# Fitting a Nanobody to a Phosphopantetheine-Binding Protein

How do you cover a surface that is both oily and acidic? Nonpolar side chains favor burial, while the carboxylates beside them resist giving up their water. That was the problem posed by a largely helical site on a phosphopantetheine-binding protein from Hyphomicrobiales.

Our target was: MTENPKDKAKLVDEIIEVIAAEGMIDRSKVTPDATIESLDLKSVDIVMILTALEEKFNVYIPMDGSLQEARDVKTLIDAIADHIVKEREKN

Our starting nanobody was: QLQLVESGGGLVQAGGSMRLSCAASRNIADFLVGWHRQAPGKQRELVAKIFRTRTLYADSVKGRFTISRDNTKNTVYLQMNSLKVEDTAVYYCAAIDPDTPEMYWGQGTQVTVSS

The two are predicted to dock like this:
């Protein structure tokens, strides 16, 4: 299991960049206090973000559940980061 | 509320090609659609998926399989080239409506690759 805090911080930063790019949001507005609603992200935007992350990290992200239901940005980012780390450990 | 019907499966020799179709009962342009497969005694695995212009392929099929869609026909395709005996499985179409989100599955189509 990759537990280096620097590696996780870099991963989180990369996820934020994808959220901002795919959501067409100023990077500075993607903060831990932001909500999916405050950033005006629709369910389709979440799918766009998740599929972009799949391409970037070469991991499969199941789209049938909890990641599409995240309500705040910190929860979404943490869940994505944890999933990517878990999938990399399988390989 | 949504029905998916796979077709195009059958028997093919190794090295051959085959195209699967997944016909939807209504518009699926904004759905995330994927092909999964299940070989005997194995777990179902993702083969390929498409959402708008983005695609993802399992490593075992990259370069050999291509997923595509024709929204005027409400149909998603899987073009399978350079088929191997290991590709033998029942292939399932699945679709997710991102707004609900409900997941729908087809009944499956058998693909058998003989050496």
């Amino acid at each position: 299991m990759t537990e280096n805090p620097k590696d996780k911080a870099k991963l989180v930063d990369e996820i934020i960049e994808v959220i901002a790019a795919e959501g067409m949001i100023d990077r500075s507005k993607v903060t831990p206090d932001a909500t999916i609603e405050s950033l005006d992200l629709k369910s389709v935007d979440i799918v766009m973000i998740l599929t972009a992350l799949e391409e970037k990290f070469n991991v499969y992200i199941p789209m049938d559940g909890s990641l599409q239901e995240a309500r705040d940005v910190k929860t979404l980012i943490d869940a994505i980061a944890d999933h990517i780390v878990k999938e990399r450990e399988k390989n | 509320q949504l029905q998916l019907v796979e077709s195009g499966g059958g028997l093919v020799q190794a090295g051959g090609s085959m195209r699967l179709s997944c016909a939807a009962s209504r518009n699926i342009a904004d759905f995330l659609v994927g092909w999964h497969r299940q070989a005997p005694g194995k777990q179902r695995e993702l083969v390929a998926k498409i959402f708008r212009t983005r695609t993802l392929y399992a490593d075992s099929v990259k370069g050999r399989f291509t997923i595509s869609r024709d929204n005027t026909k409400n149909t998603v395709y899987l073009q399978m080239n350079s088929l191997k005996v290991e590709d033998t499985a029942v292939y399932y179409c699945a679709a997710i409506d991102p707004d609900t989100p409900e997941m729908y599955w087809g009944q499956g189509t058998q693909v058998t690759v003989s050496s």

All structures and binding outcomes here were computed, and none was measured. Residues are numbered sequentially along each chain, without an antibody numbering scheme. Each design made one substitution in the template, meaning the best binder up to that point.

## 1. L56I

We began in CDR2, where binder Leu56 lay against target Glu54 and Tyr60. Following L56I, the binder was predicted to bind less tightly, so leucine stayed. No reliable pose emerged, but moving the branch closer to the backbone may have spoiled the fit.

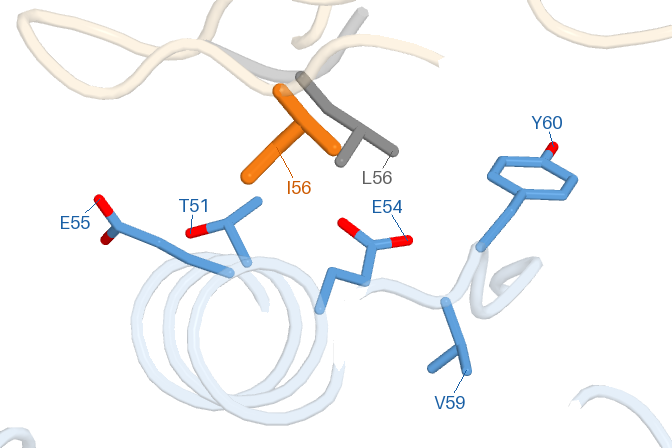
L56I is shown near target Glu54 and Tyr60, with the old side chain gray, the new one orange and target residues blue. Throughout, dashed lines are the polar contacts of just the one model drawn; the discussion ignores those that don't recur across predictions.

## 2. L32Y

In CDR1, binder Leu32 touched target Met63. Once L32Y was made, the modelled grip was far looser than the template's. The variant could not be placed with confidence; perhaps the ring needed more room than was available.

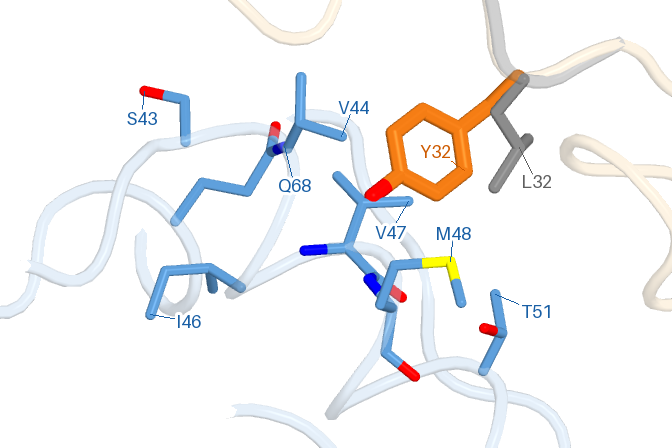
L32Y is overlaid on the template's pose, near target Val44, Val47 and Met48.

## 3. P98Y

Binder Pro98, in CDR3, rested on target Val47. The predicted effect of P98Y on affinity was severely detrimental. The new contacts were uncertain, but proline restrains the backbone, and a bulky replacement may have changed the loop's shape.

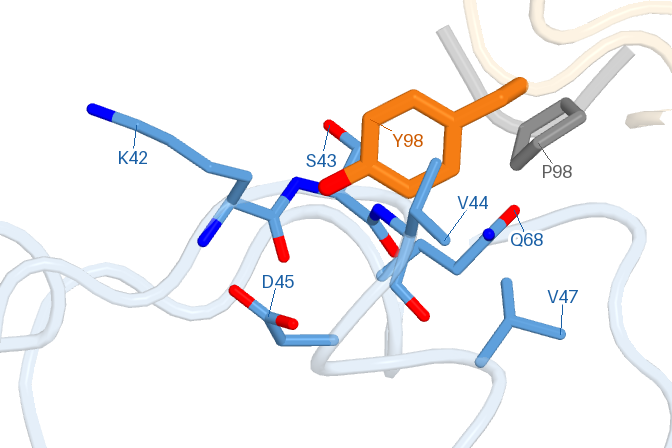
P98Y is overlaid on the template's pose, near target Ser43, Val44 and Val47.

## 4. L32I

L32I exchanged the binder leucine beside target Met63 for its isomer. This variant lost much of its computed affinity and had no dependable pose. Since the volume was unchanged, shape seemed to matter here.

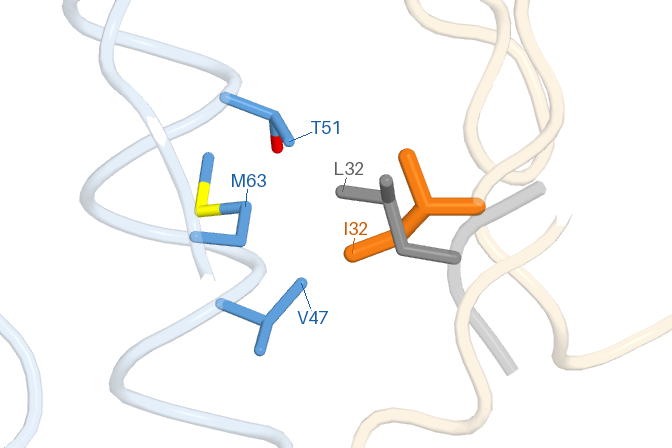
L32I is shown with target Val47, Thr51 and Met63.

## 5. I96F

Binder Ile96, in CDR3, contacted target Met63 and Asp64. For I96F, predicted binding was stronger, and this design became the template.

The ring lay against target Val47 and Met63, probably bridging the two nonpolar side chains. Elsewhere, binder Arg54 gained hydrogen bonds to target Thr51 and the backbone of target Met48.

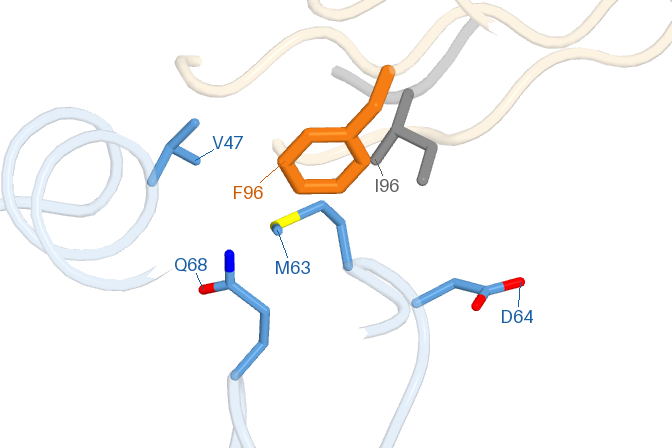
I96F is shown with target Val47, Met63, Asp64 and Gln68.

## 6. F96R

F96R put a charge in place of the binder ring spanning target Val47 and Met63. With it, predicted affinity fell.

Arginine only grazed target Val47, Met63 and Gln68, suggesting a poor match for the oily patch. Hydrogen bonds also disappeared between binder Lys49 and the backbone of target Ile61, and between binder Arg54 and target Thr51.

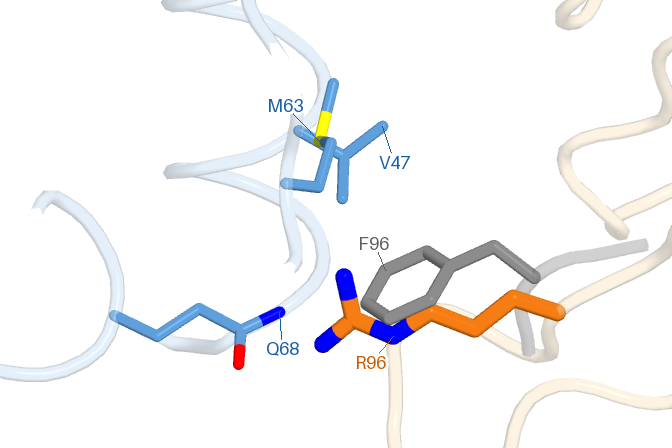
F96R is shown with target Val47, Met63 and Gln68.

## 7. L56R

We returned to binder Leu56, against target Glu54 and Tyr60. Following L56R, the binder was expected to bind less tightly. There was no trustworthy pose to inspect, but any attraction to nearby acids apparently failed to make up for leucine's packing.

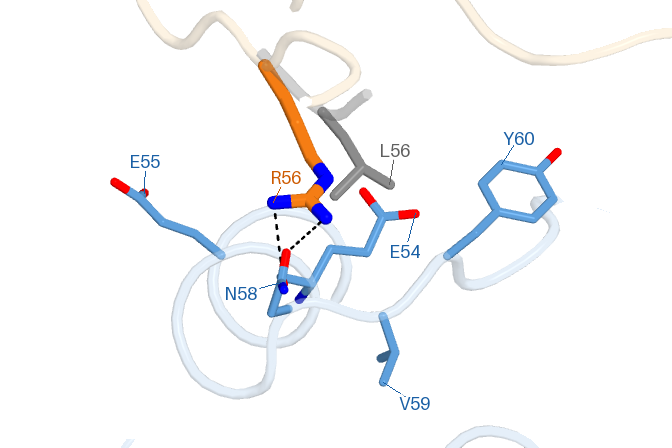
L56R is shown with target Glu54, Glu55 and Tyr60.

## 8. F51T

Binder Phe51, in CDR2, covered target Val47, Met48 and Thr51. Once F51T was made, the computed grip was far looser. The pose was uncertain, though threonine was probably too small to cover that stretch of helix.

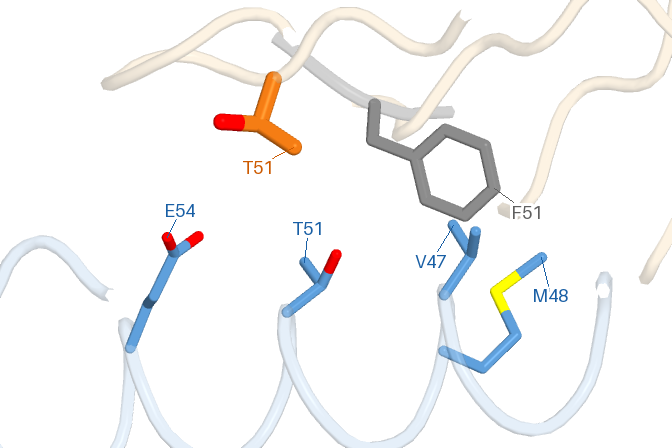
F51T is shown with target Val47, Met48 and Thr51.

## 9. K49H

Binder Lys49, in CDR2, formed a salt bridge with target Glu54, leaned on target Tyr60 and hydrogen-bonded to the backbone of target Ile61. The predicted effect of K49H was strongly detrimental. No arrangement was convincing; histidine, shorter and mostly neutral, presumably could not do lysine's jobs.

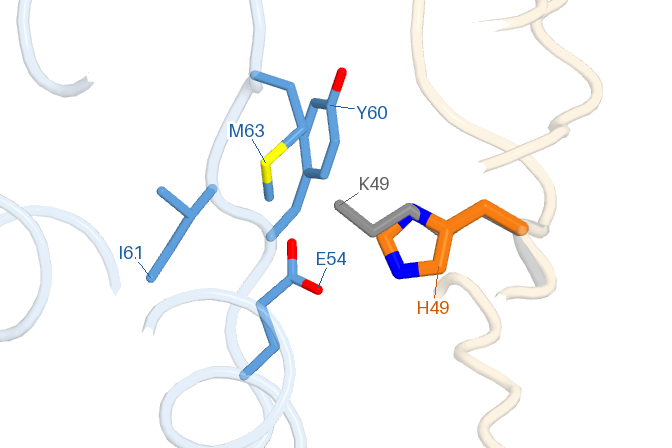
K49H is overlaid on the template's pose, near target Glu54, Tyr60 and Ile61.

## 10. L56F

Binder Leu56 still met target Glu54 and Tyr60. The L56F variant gained predicted affinity and became the template, carrying Phe96 with it.

The ring kept both contacts and added target Asn58 and Val59, so a broad, flat side chain seemed to suit this loop. Binder Asp59 gained a hydrogen bond to target Asn58, while binder Phe51 traded target Thr51 for Val44.

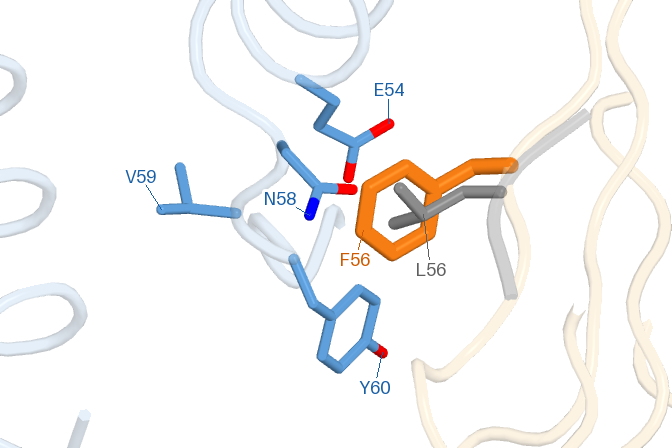
L56F is shown with target Glu54, Asn58, Val59 and Tyr60.

## 11. F96I

F96I restored isoleucine where binder Phe96 touched target Val47 and Met63. Modelled binding was weaker than the template's. Isoleucine held only Met63, supporting the idea that reaching Val47 mattered.

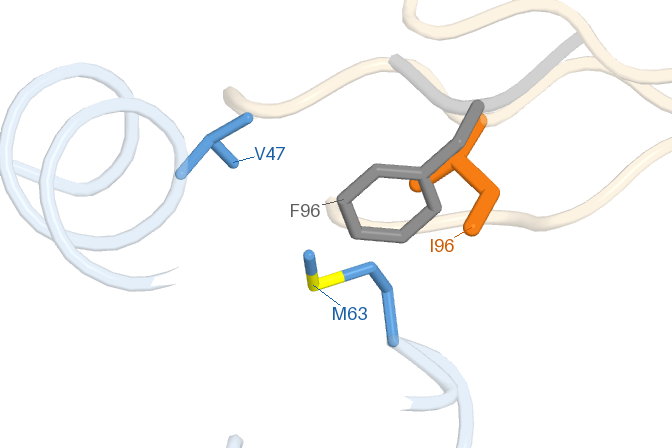
F96I is shown with target Val47 and Met63.

## 12. T55N

Binder Thr55, in CDR2, just brushed target Glu55. With T55N, predicted affinity stayed about where it was, and the template kept threonine. Asparagine made the same faint contact, suggesting that neither residue contributed much.

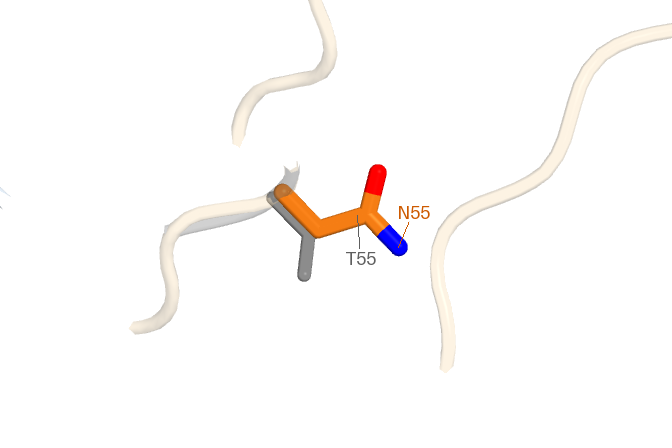
T55N is shown with no target residue near enough to draw.

## 13. L32D

By now, binder Leu32 touched both Val47 and Met63 of the target. Following L32D, the binder was predicted to bind more tightly, and Asp32 joined Phe56 and Phe96 in the template.

Aspartate kept only the Met63 contact. Elsewhere, binder His36 met target Tyr60, and binder Phe51 moved from target Val44 back to Thr51. Binder Lys49 settled against target Glu54 but lost its hydrogen bond to the target backbone. The benefit may have come from this rearrangement, since aspartate's own contact did not explain it.

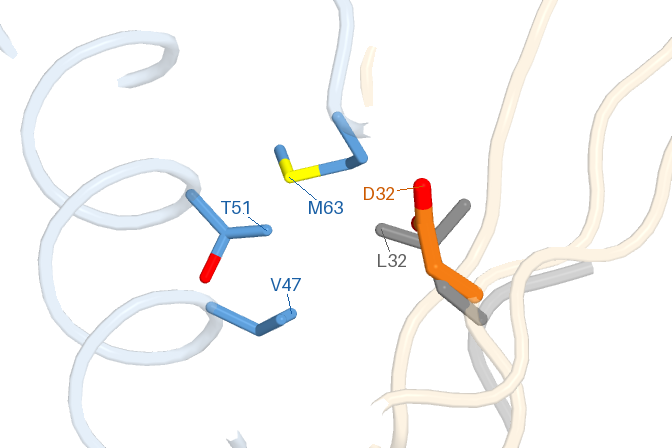
L32D is shown with target Val47, Thr51 and Met63.

## 14. F96L

In this template, binder Phe96 contacted target Val47, Met63, Asp64 and Gln68. Once F96L was made, the modelled grip was about as tight as before, and phenylalanine stayed.

Leucine retained only Val47. Binder Pro98 gained a backbone hydrogen bond with target Val44, while binder Met103 left target Asp64. Nonpolar contact with Val47 therefore seemed more important than aromaticity.

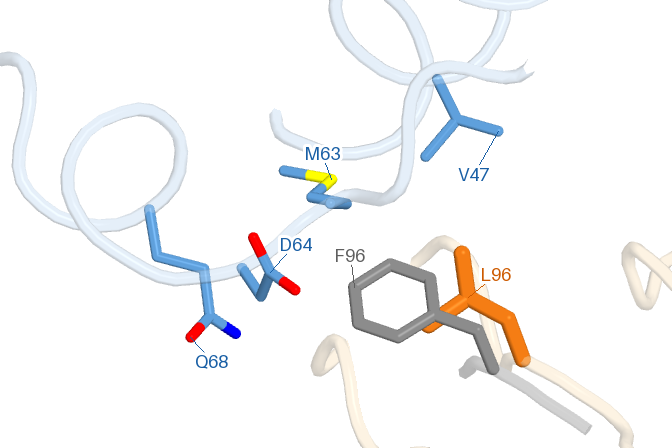
F96L is shown with target Val47, Met63, Asp64 and Gln68.

## 15. D32T

Binder Asp32 sat against target Met63. The computed effect of D32T was severely detrimental.

Threonine still touched Met63, and binder Lys49 regained its bond to the backbone of target Ile61. However, binder Arg52 lost contact with target Met48, and binder Arg54 lost its hydrogen bond to target Thr51. The cost may thus have arisen in CDR2.

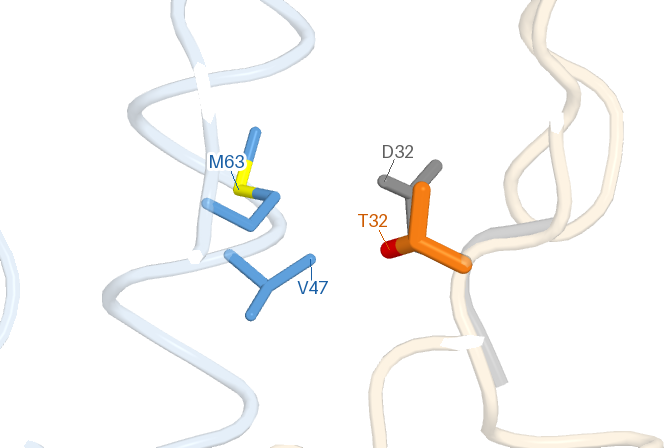
D32T is shown with target Val47 and Met63.

## 16. D32S

D32S placed a small, neutral side chain where binder Asp32 met target Met63. The variant lost a great deal of predicted affinity.

Serine merely skimmed target Val47. Binder Phe51 left target Thr51, and binder Arg54 lost its hydrogen bonds to target Thr51 and the Met48 backbone. Again, position 32 appeared to influence how CDR2 sat.

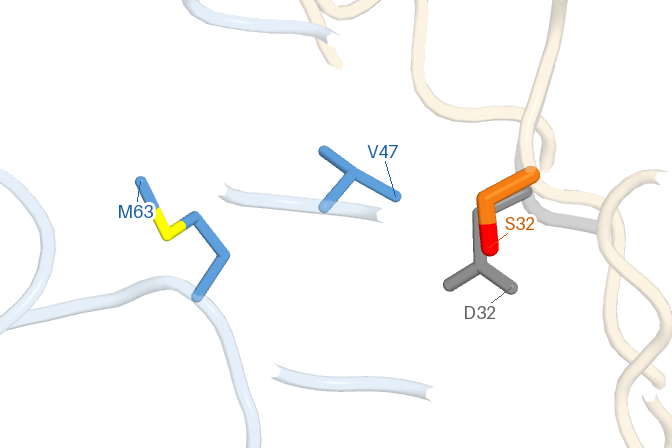
D32S is shown with target Val47 and Met63.

## What the predictions favored

The best binder was design 13, carrying L32D/L56F/I96F. Its predicted binding was far better than the starting nanobody's, although its interface was modelled with only moderate confidence.

Its sequence was: QLQLVESGGGLVQAGGSMRLSCAASRNIADFDVGWHRQAPGKQRELVAKIFRTRTFYADSVKGRFTISRDNTKNTVYLQMNSLKVEDTAVYYCAAFDPDTPEMYWGQGTQVTVSS

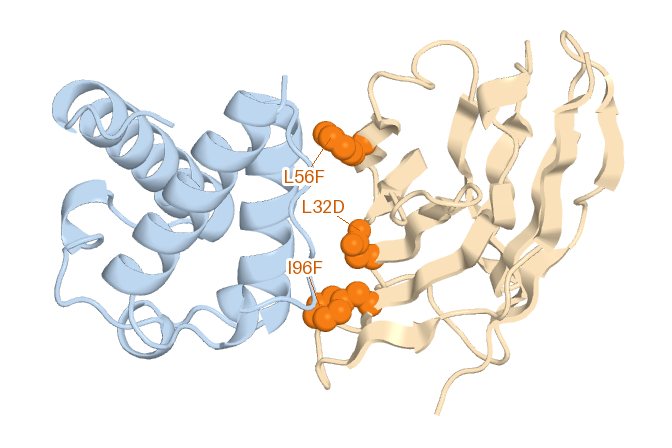
The whole final complex is shown with the target pale blue, the binder pale orange and the side chains that differ from the start as orange spheres.

So what did this target want? The predictions favored nonpolar cover around target Val47, supplied by binder Phe51, Pro98 and either phenylalanine or leucine at 96. They also favored phenylalanine at binder position 56, against the target loop from Asn58 to Tyr60, with framework His36 and Leu46 also meeting that tyrosine.

Long, positive side chains served the acids: binder Lys49 paired with target Glu54, and binder Arg54 with target Glu22 and Glu55. At binder position 32, aspartate did best, followed by leucine. Both branch at the gamma carbon, so a shared shape may have mattered.

On the binder, the predictions argued against tyrosine, isoleucine, threonine or serine at 32, and against isoleucine or arginine at 56 and 96. They also strongly disfavored histidine at 49, threonine at 51 and tyrosine at 98.